The target was the pyridoxamine 5'-phosphate oxidase N-terminal domain-containing protein from Actinoplanes regularis, with this sequence: MSVPAEITASKQINLTTYRKDGTPVPTPVWHVVQGNTLTTVSGADAWKVKRIRNNPQVEVTACDIRGKVAPGARSVRGTAVLLPLTETENARRLMESRYVSARIGGWFTRVFHIKRPAAVGIVITL

Our starting point was a minibinder of 86 residues: SREEWEREKPILEREIPIVKRLMTLLERIYRRAVAEIERRYGAETPIGIALVNLAKAIFERFYMMLQEILHNLPSAIADSAVELNQ

Folding the sequences together gives this model.
Amino acid sequence: MSVPAEITASKQINLTTYRKDGTPVPTPVWHVVQGNTLTTVSGADAWKVKRIRNNPQVEVTACDIRGKVAPGARSVRGTAVLLPLTETENARRLMESRYVSARIGGWFTRVFHIKRPAAVGIVITL
Amino acid sequence: SREEWEREKPILEREIPIVKRLMTLLERIYRRAVAEIERRYGAETPIGIALVNLAKAIFERFYMMLQEILHNLPSAIADSAVELNQ
């Protein structure tokens, strides 16, 4: 299934992951579409990463920066894979090449000497 | 565990309003910055557009960071509470 145009056009998606009891938890993330996959990067200790380790089934929906979904927006099922370290670095560079906001994060941590938390790349196949 | 839930529930009730207040403050700072850029340089000039885009990128970076914090607090507490009830 190809990625719906509304997801490709949106900077953010709600990435819905599932608790052990099946409860859905939507969280807004930046993403980049490549073919039928979506790439994003998250903190390695984020609860969404722990949920994906337990259940790789996810849903994605286009949203705004607040996570609000437009009426009629489609949710699409997908499977999430957590990337190893070297592929996570490729995902980080992809995000920075696409978004000025991501580059600002890197600049901010270098200028203020902030230790960057460990990250993990997430690839979602729809 | 039940003990982890009982320790973290009062912390969560404190941290959620603080994070939401910071997000609101950040939105106000962003809107004021855009208004001042447009007043000083013009909304349709190349320099005005570039500076608004820069302000927007800075806002988006910090807003998404606060979103990540906000969504990790409830999820951590909720996941622990589910384990306690089993």
């Amino acid at each position: 299934m190809s990625v719906p145009a509304e997801i490709t056009a949106s900077k953010q998606i709600n990435l819905t992951t599932y608790r052990k009891d099946g409860t859905p938890v939507p969280t807004p993330v930046w993403h980049v579409v490549q073919g039928n996959t979506l790439t994003t990067v998250s903190g390695a200790d984020a609860w969404k990463v722990k949920r994906i380790r337990n259940n790789p089934q996810v849903e994605v929906t286009a949203c705004d920066i607040r996570g609000k979904v437009a009426p009629g927006a489609r949710s699409v099922r997908g499977t999430a894979v957590l990337l190893p370290l070297t592929e996570t670095e490729n995902a980080r560079r992809l995000m920075e090449s696409r978004y000025v906001s991501a580059r600002i994060g890197g600049w901010f941590t270098r200028v203020f000497h902030i230790k960057r938390p460990a990250a993990v790349g997430i690839v979602i196949t729809l | 565990s039940r003990e982890e839930w009982e320790r973290e529930k009062p912390i969560l009730e404190r941290e959620i309003p603080i994070v939401k207040r910071l997000m609101t403050l950040l939105e106000r700072i962003y809107r004021r910055a855009v208004a001042e850029i447009e007043r000083r340089y013009g909304a349709e000039t190349p320099i005005g557009i570039a500076l608004v885009n820069l302000a927007k990128a800075i806002f988006e970076r910090f807003y998404m960071m606060l979103q990540e914090i906000l969504h990790n607090l409830p999820s951590a507490i909720a996941d622990s509470a589910v384990e306690l009830n089993q």

Let's get our bearings at the site. The binder lay against the target mainly through its second helix. The target offered nonpolar side chains at Pro28, Val29, Trp30 and Ile65, a helical patch around Ser101, Ile104 and Gly105, and, farther along, Trp47 with the positively charged Arg19 and Arg51.

All the structures and effects here were computed, and none was confirmed by experiment. A script chose the mutations, always in the binder, and each mutant was compared with the best design up to that point, which I'll call the parent sequence.

## Mutant 1: Asn72Val

We began with Asn72Val. The asparagine rested against the target's Ala46 and Trp47 and made backbone hydrogen bonds with the latter. Introducing valine lowered the predicted affinity, so the parent stayed. No reliable binding arrangement emerged, perhaps because valine's branched side chain cannot hydrogen-bond to the target's backbone.

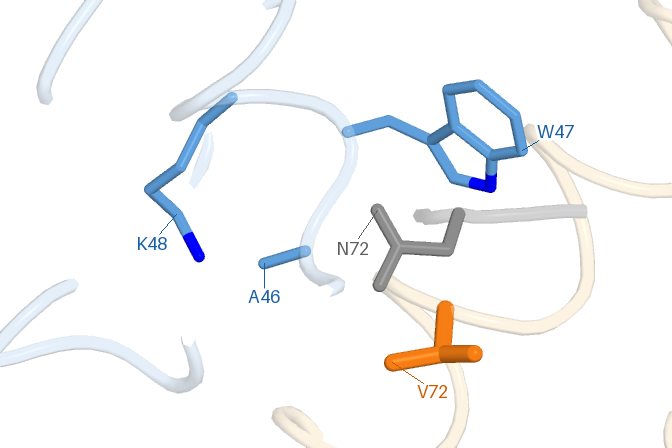
Asn72Val is shown beside Ala46, Trp47 and Lys48, with the old side chain gray, the new one orange and target residues blue. Here and below, any dashes link polar atoms that lie close in one sampled model; a bond that most other predictions lack is treated as absent in the text.

## Mutant 2: Arg61Leu

Next came Arg61Leu, where the arginine lay against the target's Trp30, Ser101 and Gly105. The predicted affinity improved, and this became the parent sequence. Leucine gave up Trp30 but reached Ile104, while the binder's Glu60 lost its hydrogen bond to Ser101. This patch probably preferred a nonpolar side chain to a charge that was costly to strip of water.

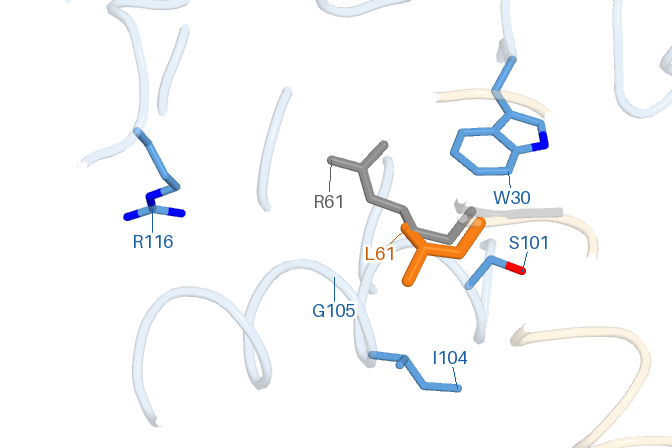
Arg61Leu is shown with the target's Trp30, Ser101, Ile104 and Gly105.

## Mutant 3: Met23Lys

Met23Lys changed a first-helix residue with no lasting target contact. It weakened predicted binding and was dropped. Lysine made no steady contact either, but the binder shifted, separating its Gln67 from the target's Pro28 and its Ala76 from Trp47. The new charge may have disturbed the binder's own packing.

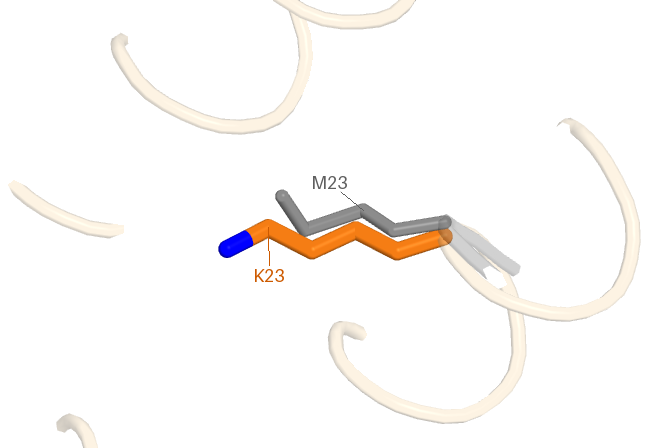
Met23Lys is shown, with no target residue near enough to draw.

## Mutant 4: Ser75Gly

Ser75Gly removed a side chain that touched the target's Trp47 and hydrogen-bonded to Arg51. When it was modeled, the complex was essentially unaffected, and the parent stayed. Glycine only grazed those residues, so the serine's hydrogen bond was apparently worth little.

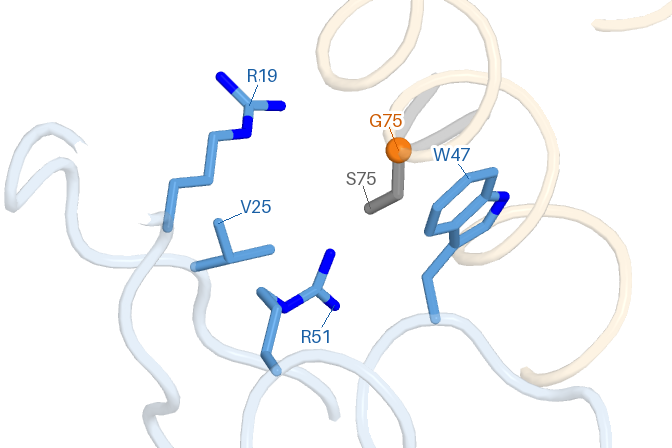
Ser75Gly is shown with the target's Arg19, Val25, Trp47 and Arg51.

## Mutant 5: Gln67Leu + Glu68Asp + Asp79Glu

Here Gln67 sat on the target's Pro28 and hydrogen-bonded to the backbone of Ile65 and Arg66. Glu68 paired with the target's Lys48, and Asp79 lay against Trp47 while forming salt bridges with Arg19 and Arg51. Introducing the set lowered the predicted affinity, and it was discarded. Asp68 kept its salt bridge, but Leu67 lost the hydrogen bonds and Glu79 held no steady contact. Either loss could explain the decline.

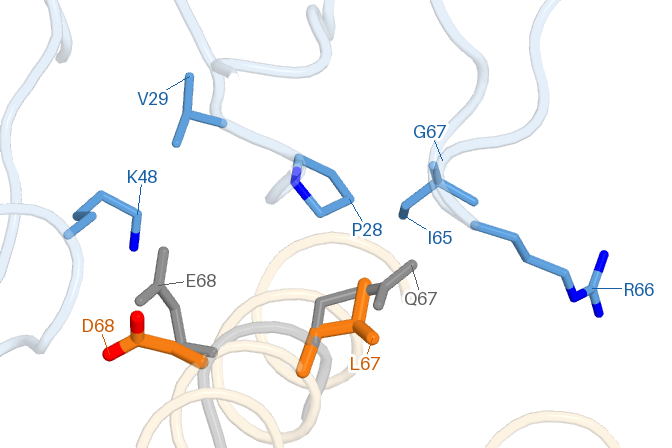
Gln67Leu + Glu68Asp are shown with the target's Pro28, Lys48, Ile65 and Arg66.

## Mutant 6: Ala57Glu + Phe59Val + Met64Lys

Ala57 sat against the target's Val100, with a backbone hydrogen bond to Ser101. Phe59 skimmed the target's Ile65, and Met64 nestled among Gln12, Val29, Trp30 and Ile65. Predicted affinity fell far below the parent's, so none was kept. The complex had no dependable placement. Putting charges at two closely packed nonpolar positions was the likely trouble, though the changes were not separated.

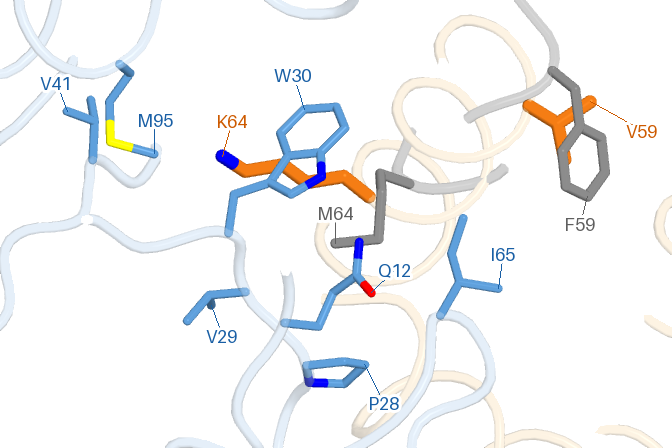
Met64Lys + Phe59Val are overlaid on the parent's pose near the target's Gln12, Val29, Trp30 and Ile65.

## Mutant 7: Leu61Glu

Leu61Glu replaced the leucine lying on the target's Ser101, Ile104 and Gly105. It greatly weakened predicted binding, so leucine stayed. No convincing complex was found. A carboxylate presumably suited this patch even less than arginine, whose longer chain offers some nonpolar surface.

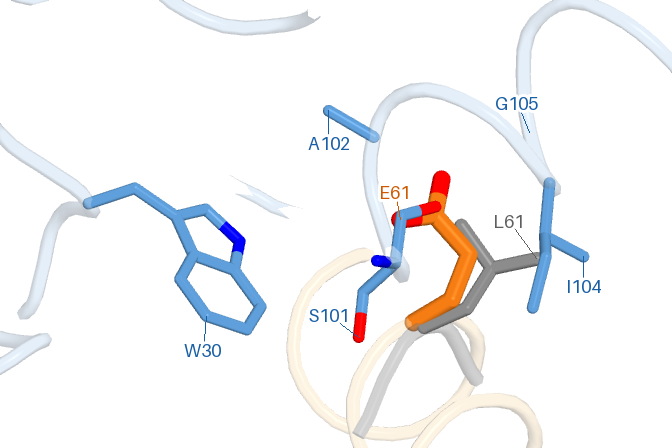
Leu61Glu is shown with the target's Trp30, Ser101, Ile104 and Gly105.

## Mutant 8: Glu3Ala + Met65Ala + Ala78Gly

None of these three residues was in steady contact with the target. When the mutations were modeled, the complex was stabilized, giving us a new parent sequence. Gly78 brushed the target's Arg19, and the binder's Val82 gained contact with Lys20 and Asp21. The helix end may have settled closer, but no single mutation could take the credit.

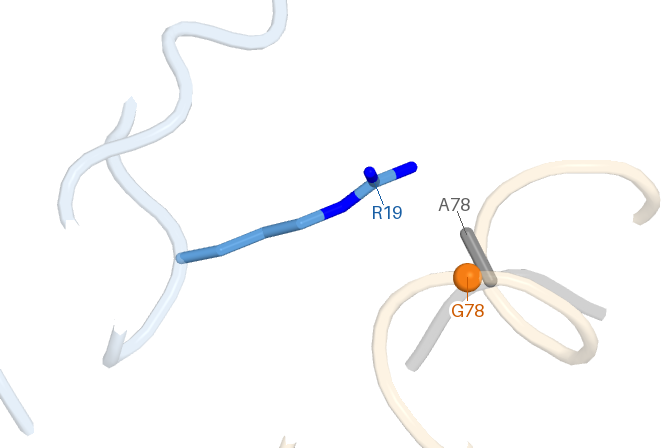
Ala78Gly is shown beside the target's Arg19.

## Mutant 9: Leu22Arg + Pro74Lys + Ser75Gly

Leu22 had no regular partner on the target, Pro74 grazed Arg19, and Ser75 still engaged Trp47 and Arg51. Introducing this trio raised the predicted affinity greatly, and all three were carried forward.

The contacts did not explain it. Arg22 made no steady contact, Lys74 and Gly75 touched only lightly, and the binder's Gln67 and Asn72 each gave up an interaction. Removing a proline may have relieved strain in the helix. Ser75Gly alone had been neutral earlier, pointing to the other mutations or the combination.

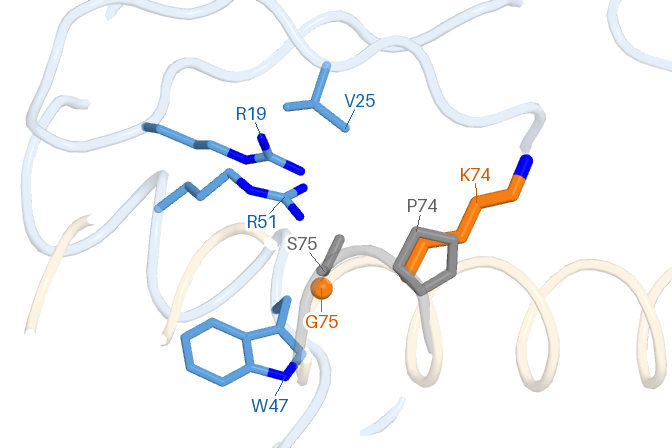
Ser75Gly + Pro74Lys are shown with the target's Arg19, Val25, Trp47 and Arg51.

## Mutant 10: Glu13Gln + Tyr41Phe + Ser80Thr

Glu13 and Tyr41 made no lasting target contacts, and Ser80 just reached the target's Trp47. The predicted affinity stayed level with the parent's, which we kept. The replacements were similarly uninvolved, and the binder's Leu61 and Asn72 lost some contacts without evident cost.

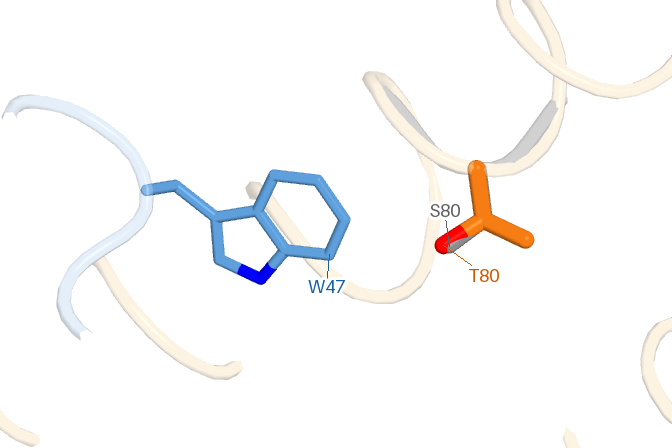
Ser80Thr is shown beside the target's Trp47.

## Mutant 11: Arg2Trp + Trp5Tyr + Arg32Ala

These three first-helix residues had no steady hold on the target. The mutations left predicted binding about the same and were not adopted. The new side chains found no partners either, which probably explains why such different chemistry mattered so little.

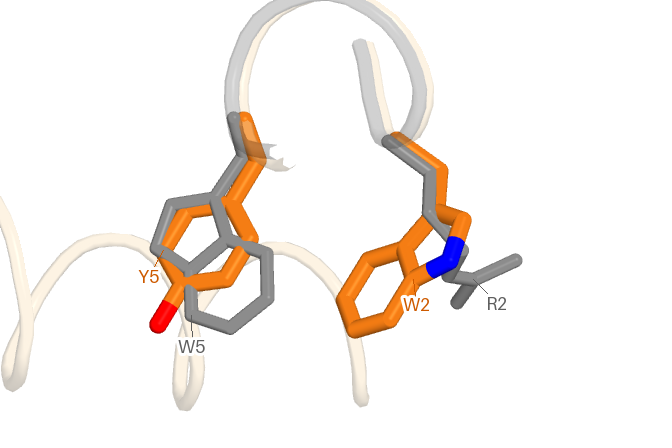
Arg2Trp + Trp5Tyr are shown, with no target residue within drawing range.

## Mutant 12: Leu61Met + Gly75Trp + Glu83Met

Leu61 covered the target's Ser101, Ile104 and Gly105, Gly75 skimmed Trp47 and Arg51, and Glu83 leaned on Lys20. When this mutant was modeled, the complex was strongly destabilized, and the parent stood.

Met61 lost the target's Ser101, Trp75 reached Arg19 and Val25, and Met83 moved to Trp47. So new contacts were no guarantee of a gain. The bulky tryptophan may have displaced this end of the helix, though it was never tested alone.

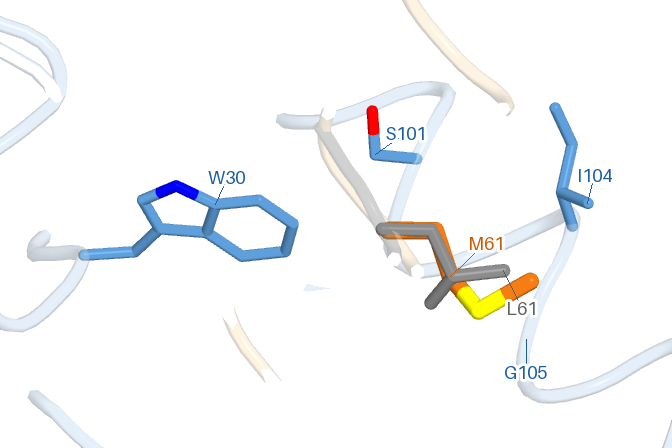
Leu61Met is shown with the target's Trp30, Ser101, Ile104 and Gly105.

## Mutant 13: Glu68Arg

Glu68Arg reversed the charge of a residue that, in this parent, hydrogen-bonded to the backbone of the target's Gly43. Introducing it sharply lowered the predicted affinity, so glutamate stayed. Arginine lay on the target's Trp30 instead, while the binder's Gln67 lost Pro28 and its Asn72 lost Ala46. The position probably needed a hydrogen-bond acceptor, and a positive charge would also sit poorly near the target's Lys48.

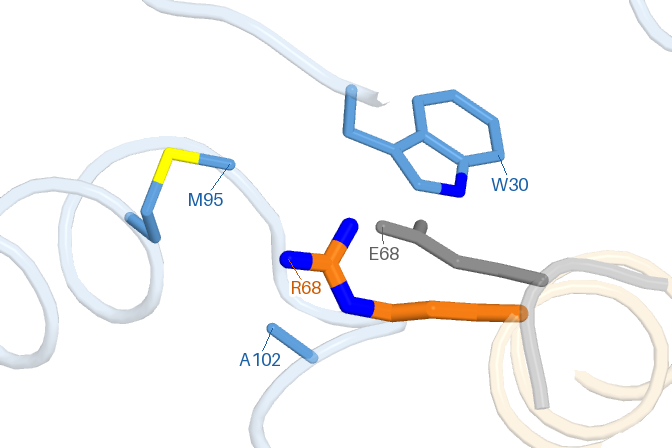
Glu68Arg is shown near the target's Trp30, Met95 and Ala102, with the old binder overlaid on the new pose.

## Mutant 14: Ile47Arg

Ile47Arg altered a second-helix residue with no steady target contact. Predicted affinity showed no real departure from the parent's, and we moved on without it. Arginine also stayed clear of the target, so its charge apparently had little to act on.

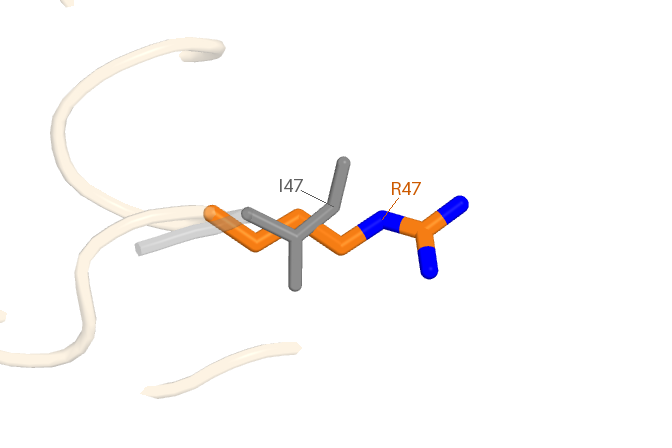
Ile47Arg is shown, with no target residue close enough to appear.

## Mutant 15: Tyr63Ala + Met64Leu + Ala76Thr

Tyr63 lay across the target's Ile65 and Arg66, Met64 fitted among Gln12, Pro28, Val29, Trp30 and Ile65, and Ala76 grazed Trp47. The mutations weakened predicted binding and were set aside.

Ala63 retained only the target's Ile65, and Leu64 only Trp30. Thr76 gained a hydrogen bond to the target's Trp47, and the binder's Glu60 one to Ser101, but its Glu68 lost Gly43. Thinner packing in the center probably outweighed the gains.

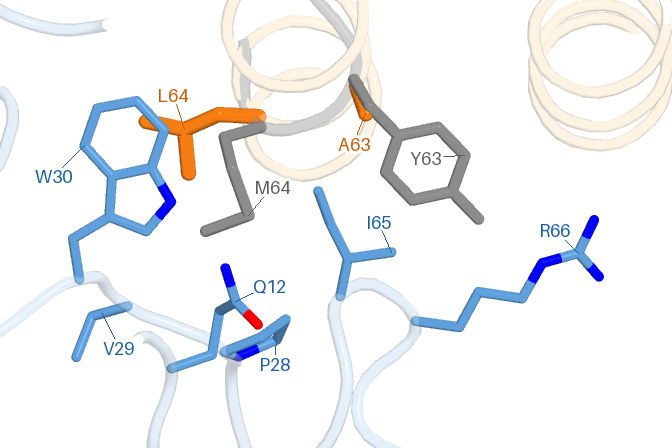
Met64Leu + Tyr63Ala are shown with the target's Pro28, Val29, Trp30, Ile65 and Arg66.

## Mutant 16: Lys56Glu + Glu68Trp + Gly75Phe

Lys56 sat near a like charge, the target's Lys11. Glu68 bonded to the target's Gly43 backbone, and Gly75 lightly touched Trp47 and Arg51. When these mutations were modeled, the complex was severely destabilized, so the parent remained. No trustworthy arrangement appeared. Any benefit from removing the repulsion was perhaps swamped by losing the Glu68 carboxylate or by crowding from the new rings.

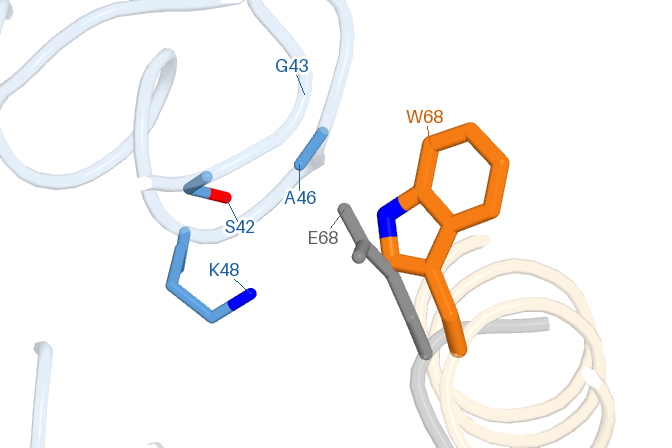
Glu68Trp is overlaid on the parent's pose near the target's Ser42, Gly43, Ala46 and Lys48.

## Mutant 17: Leu61Tyr

Leu61Tyr returned us to the leucine on the target's Ser101, Ile104 and Gly105. Introducing tyrosine kept the predicted affinity about level, and leucine was retained. The ring touched Ser101 and Gly105 but missed Ile104, suggesting that another uncharged, largely nonpolar side chain could serve.

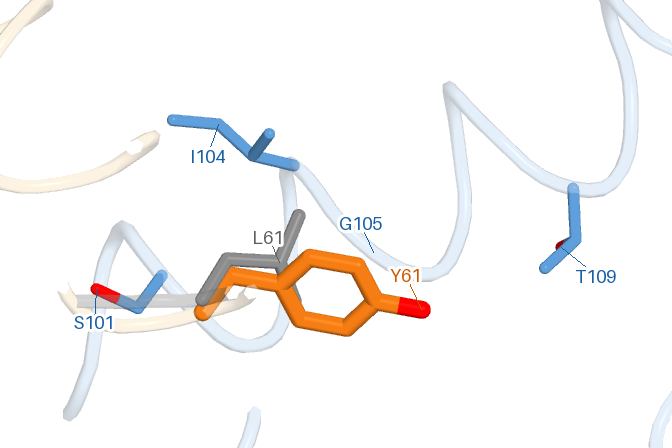
Leu61Tyr is shown with the target's Ser101, Ile104, Gly105 and Thr109.

## Mutant 18: Leu61Phe + Gly78Asp + Ser80Gly

Leu61 occupied that same patch, while Gly78 and Ser80 skimmed the target's Arg19 and Trp47, respectively. Predicted affinity was comparable to the parent's, which stayed. Phe61 kept only the target's Gly105, Asp78 formed a salt bridge with Arg19, and Gly80 remained marginal. The binder's Glu60 and Glu68 gained hydrogen bonds to the target's Ser101 and Ser42. These gains may have offset the reduced packing, or simply counted for little.

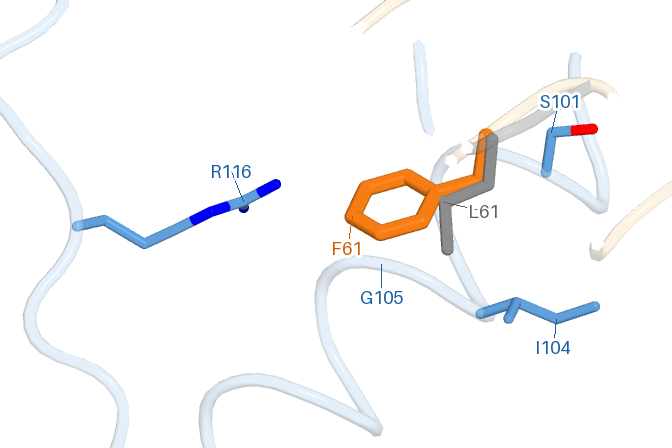
Leu61Phe is shown with the target's Ser101, Ile104, Gly105 and Arg116.

## Mutant 19: Ser80Thr

Ser80Thr, now on its own, changed a residue at the fringe of the target's Trp47. It left predicted binding essentially unchanged and was not kept. Threonine made the same glancing contact, so its extra methyl group apparently added little.

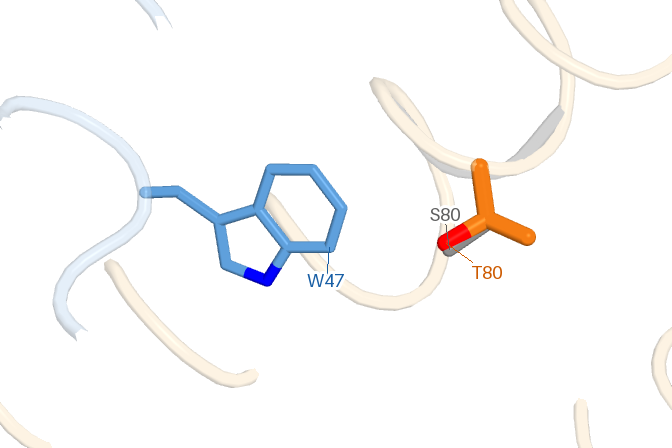
Ser80Thr is shown next to the target's Trp47.

## What the target wanted

The best design overall was mutant 9, with this sequence: SRAEWEREKPILEREIPIVKRRMTLLERIYRRAVAEIERRYGAETPIGIALVNLAKAIFELFYMALQEILHNLKGAIGDSAVELNQ

It carried Glu3Ala + Leu22Arg + Arg61Leu + Met65Ala + Pro74Lys + Ser75Gly + Ala78Gly. Its interface was modeled with confidence, and its predicted binding was far better than that of the starting design.

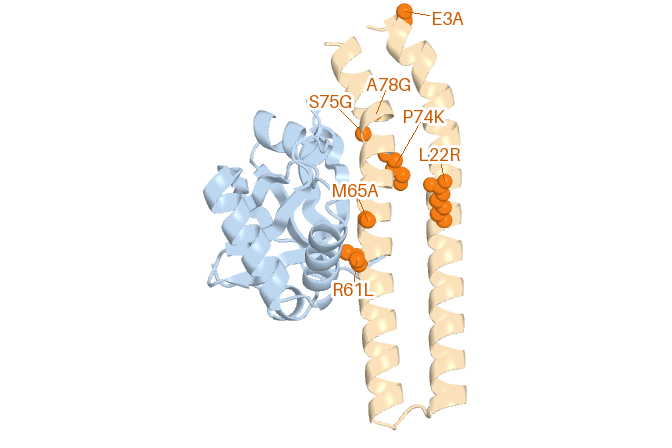
The final complex is shown with the target pale blue, the binder pale orange and side chains that differ from the start as orange spheres.

So what should you take away? The predictions favored a nonpolar center on the binder's second helix. Position 61 did well with leucine against the target's Ile104 and Gly105, and tolerated aromatic rings. Ala57, Tyr63 and the flexible Met64, which reached across the target's Pro28, Val29, Trp30 and Ile65, also looked worth keeping, although they were changed only in groups.

Around that center, the predictions favored polar side chains that could bond to the target's backbone: Glu68 to Gly43, Asn72 to Trp47 and, less certainly, Gln67 to Ile65. Acidic residues met the target's positive charges, with Asp79 at Arg19 and Arg51, Glu60 at Lys11 and Glu27 at Arg66, though the last two were never varied. Farther along, the best combination had lysine replacing proline at 74 and glycines at 75 and 78.

The predictions argued against a charge at binder position 61, arginine at 68, valine at 72 and lysine at 23, even though that last position lay off the interface. More tentatively, they also argued for avoiding charges at 57 and 64 and large rings at 68 and 75.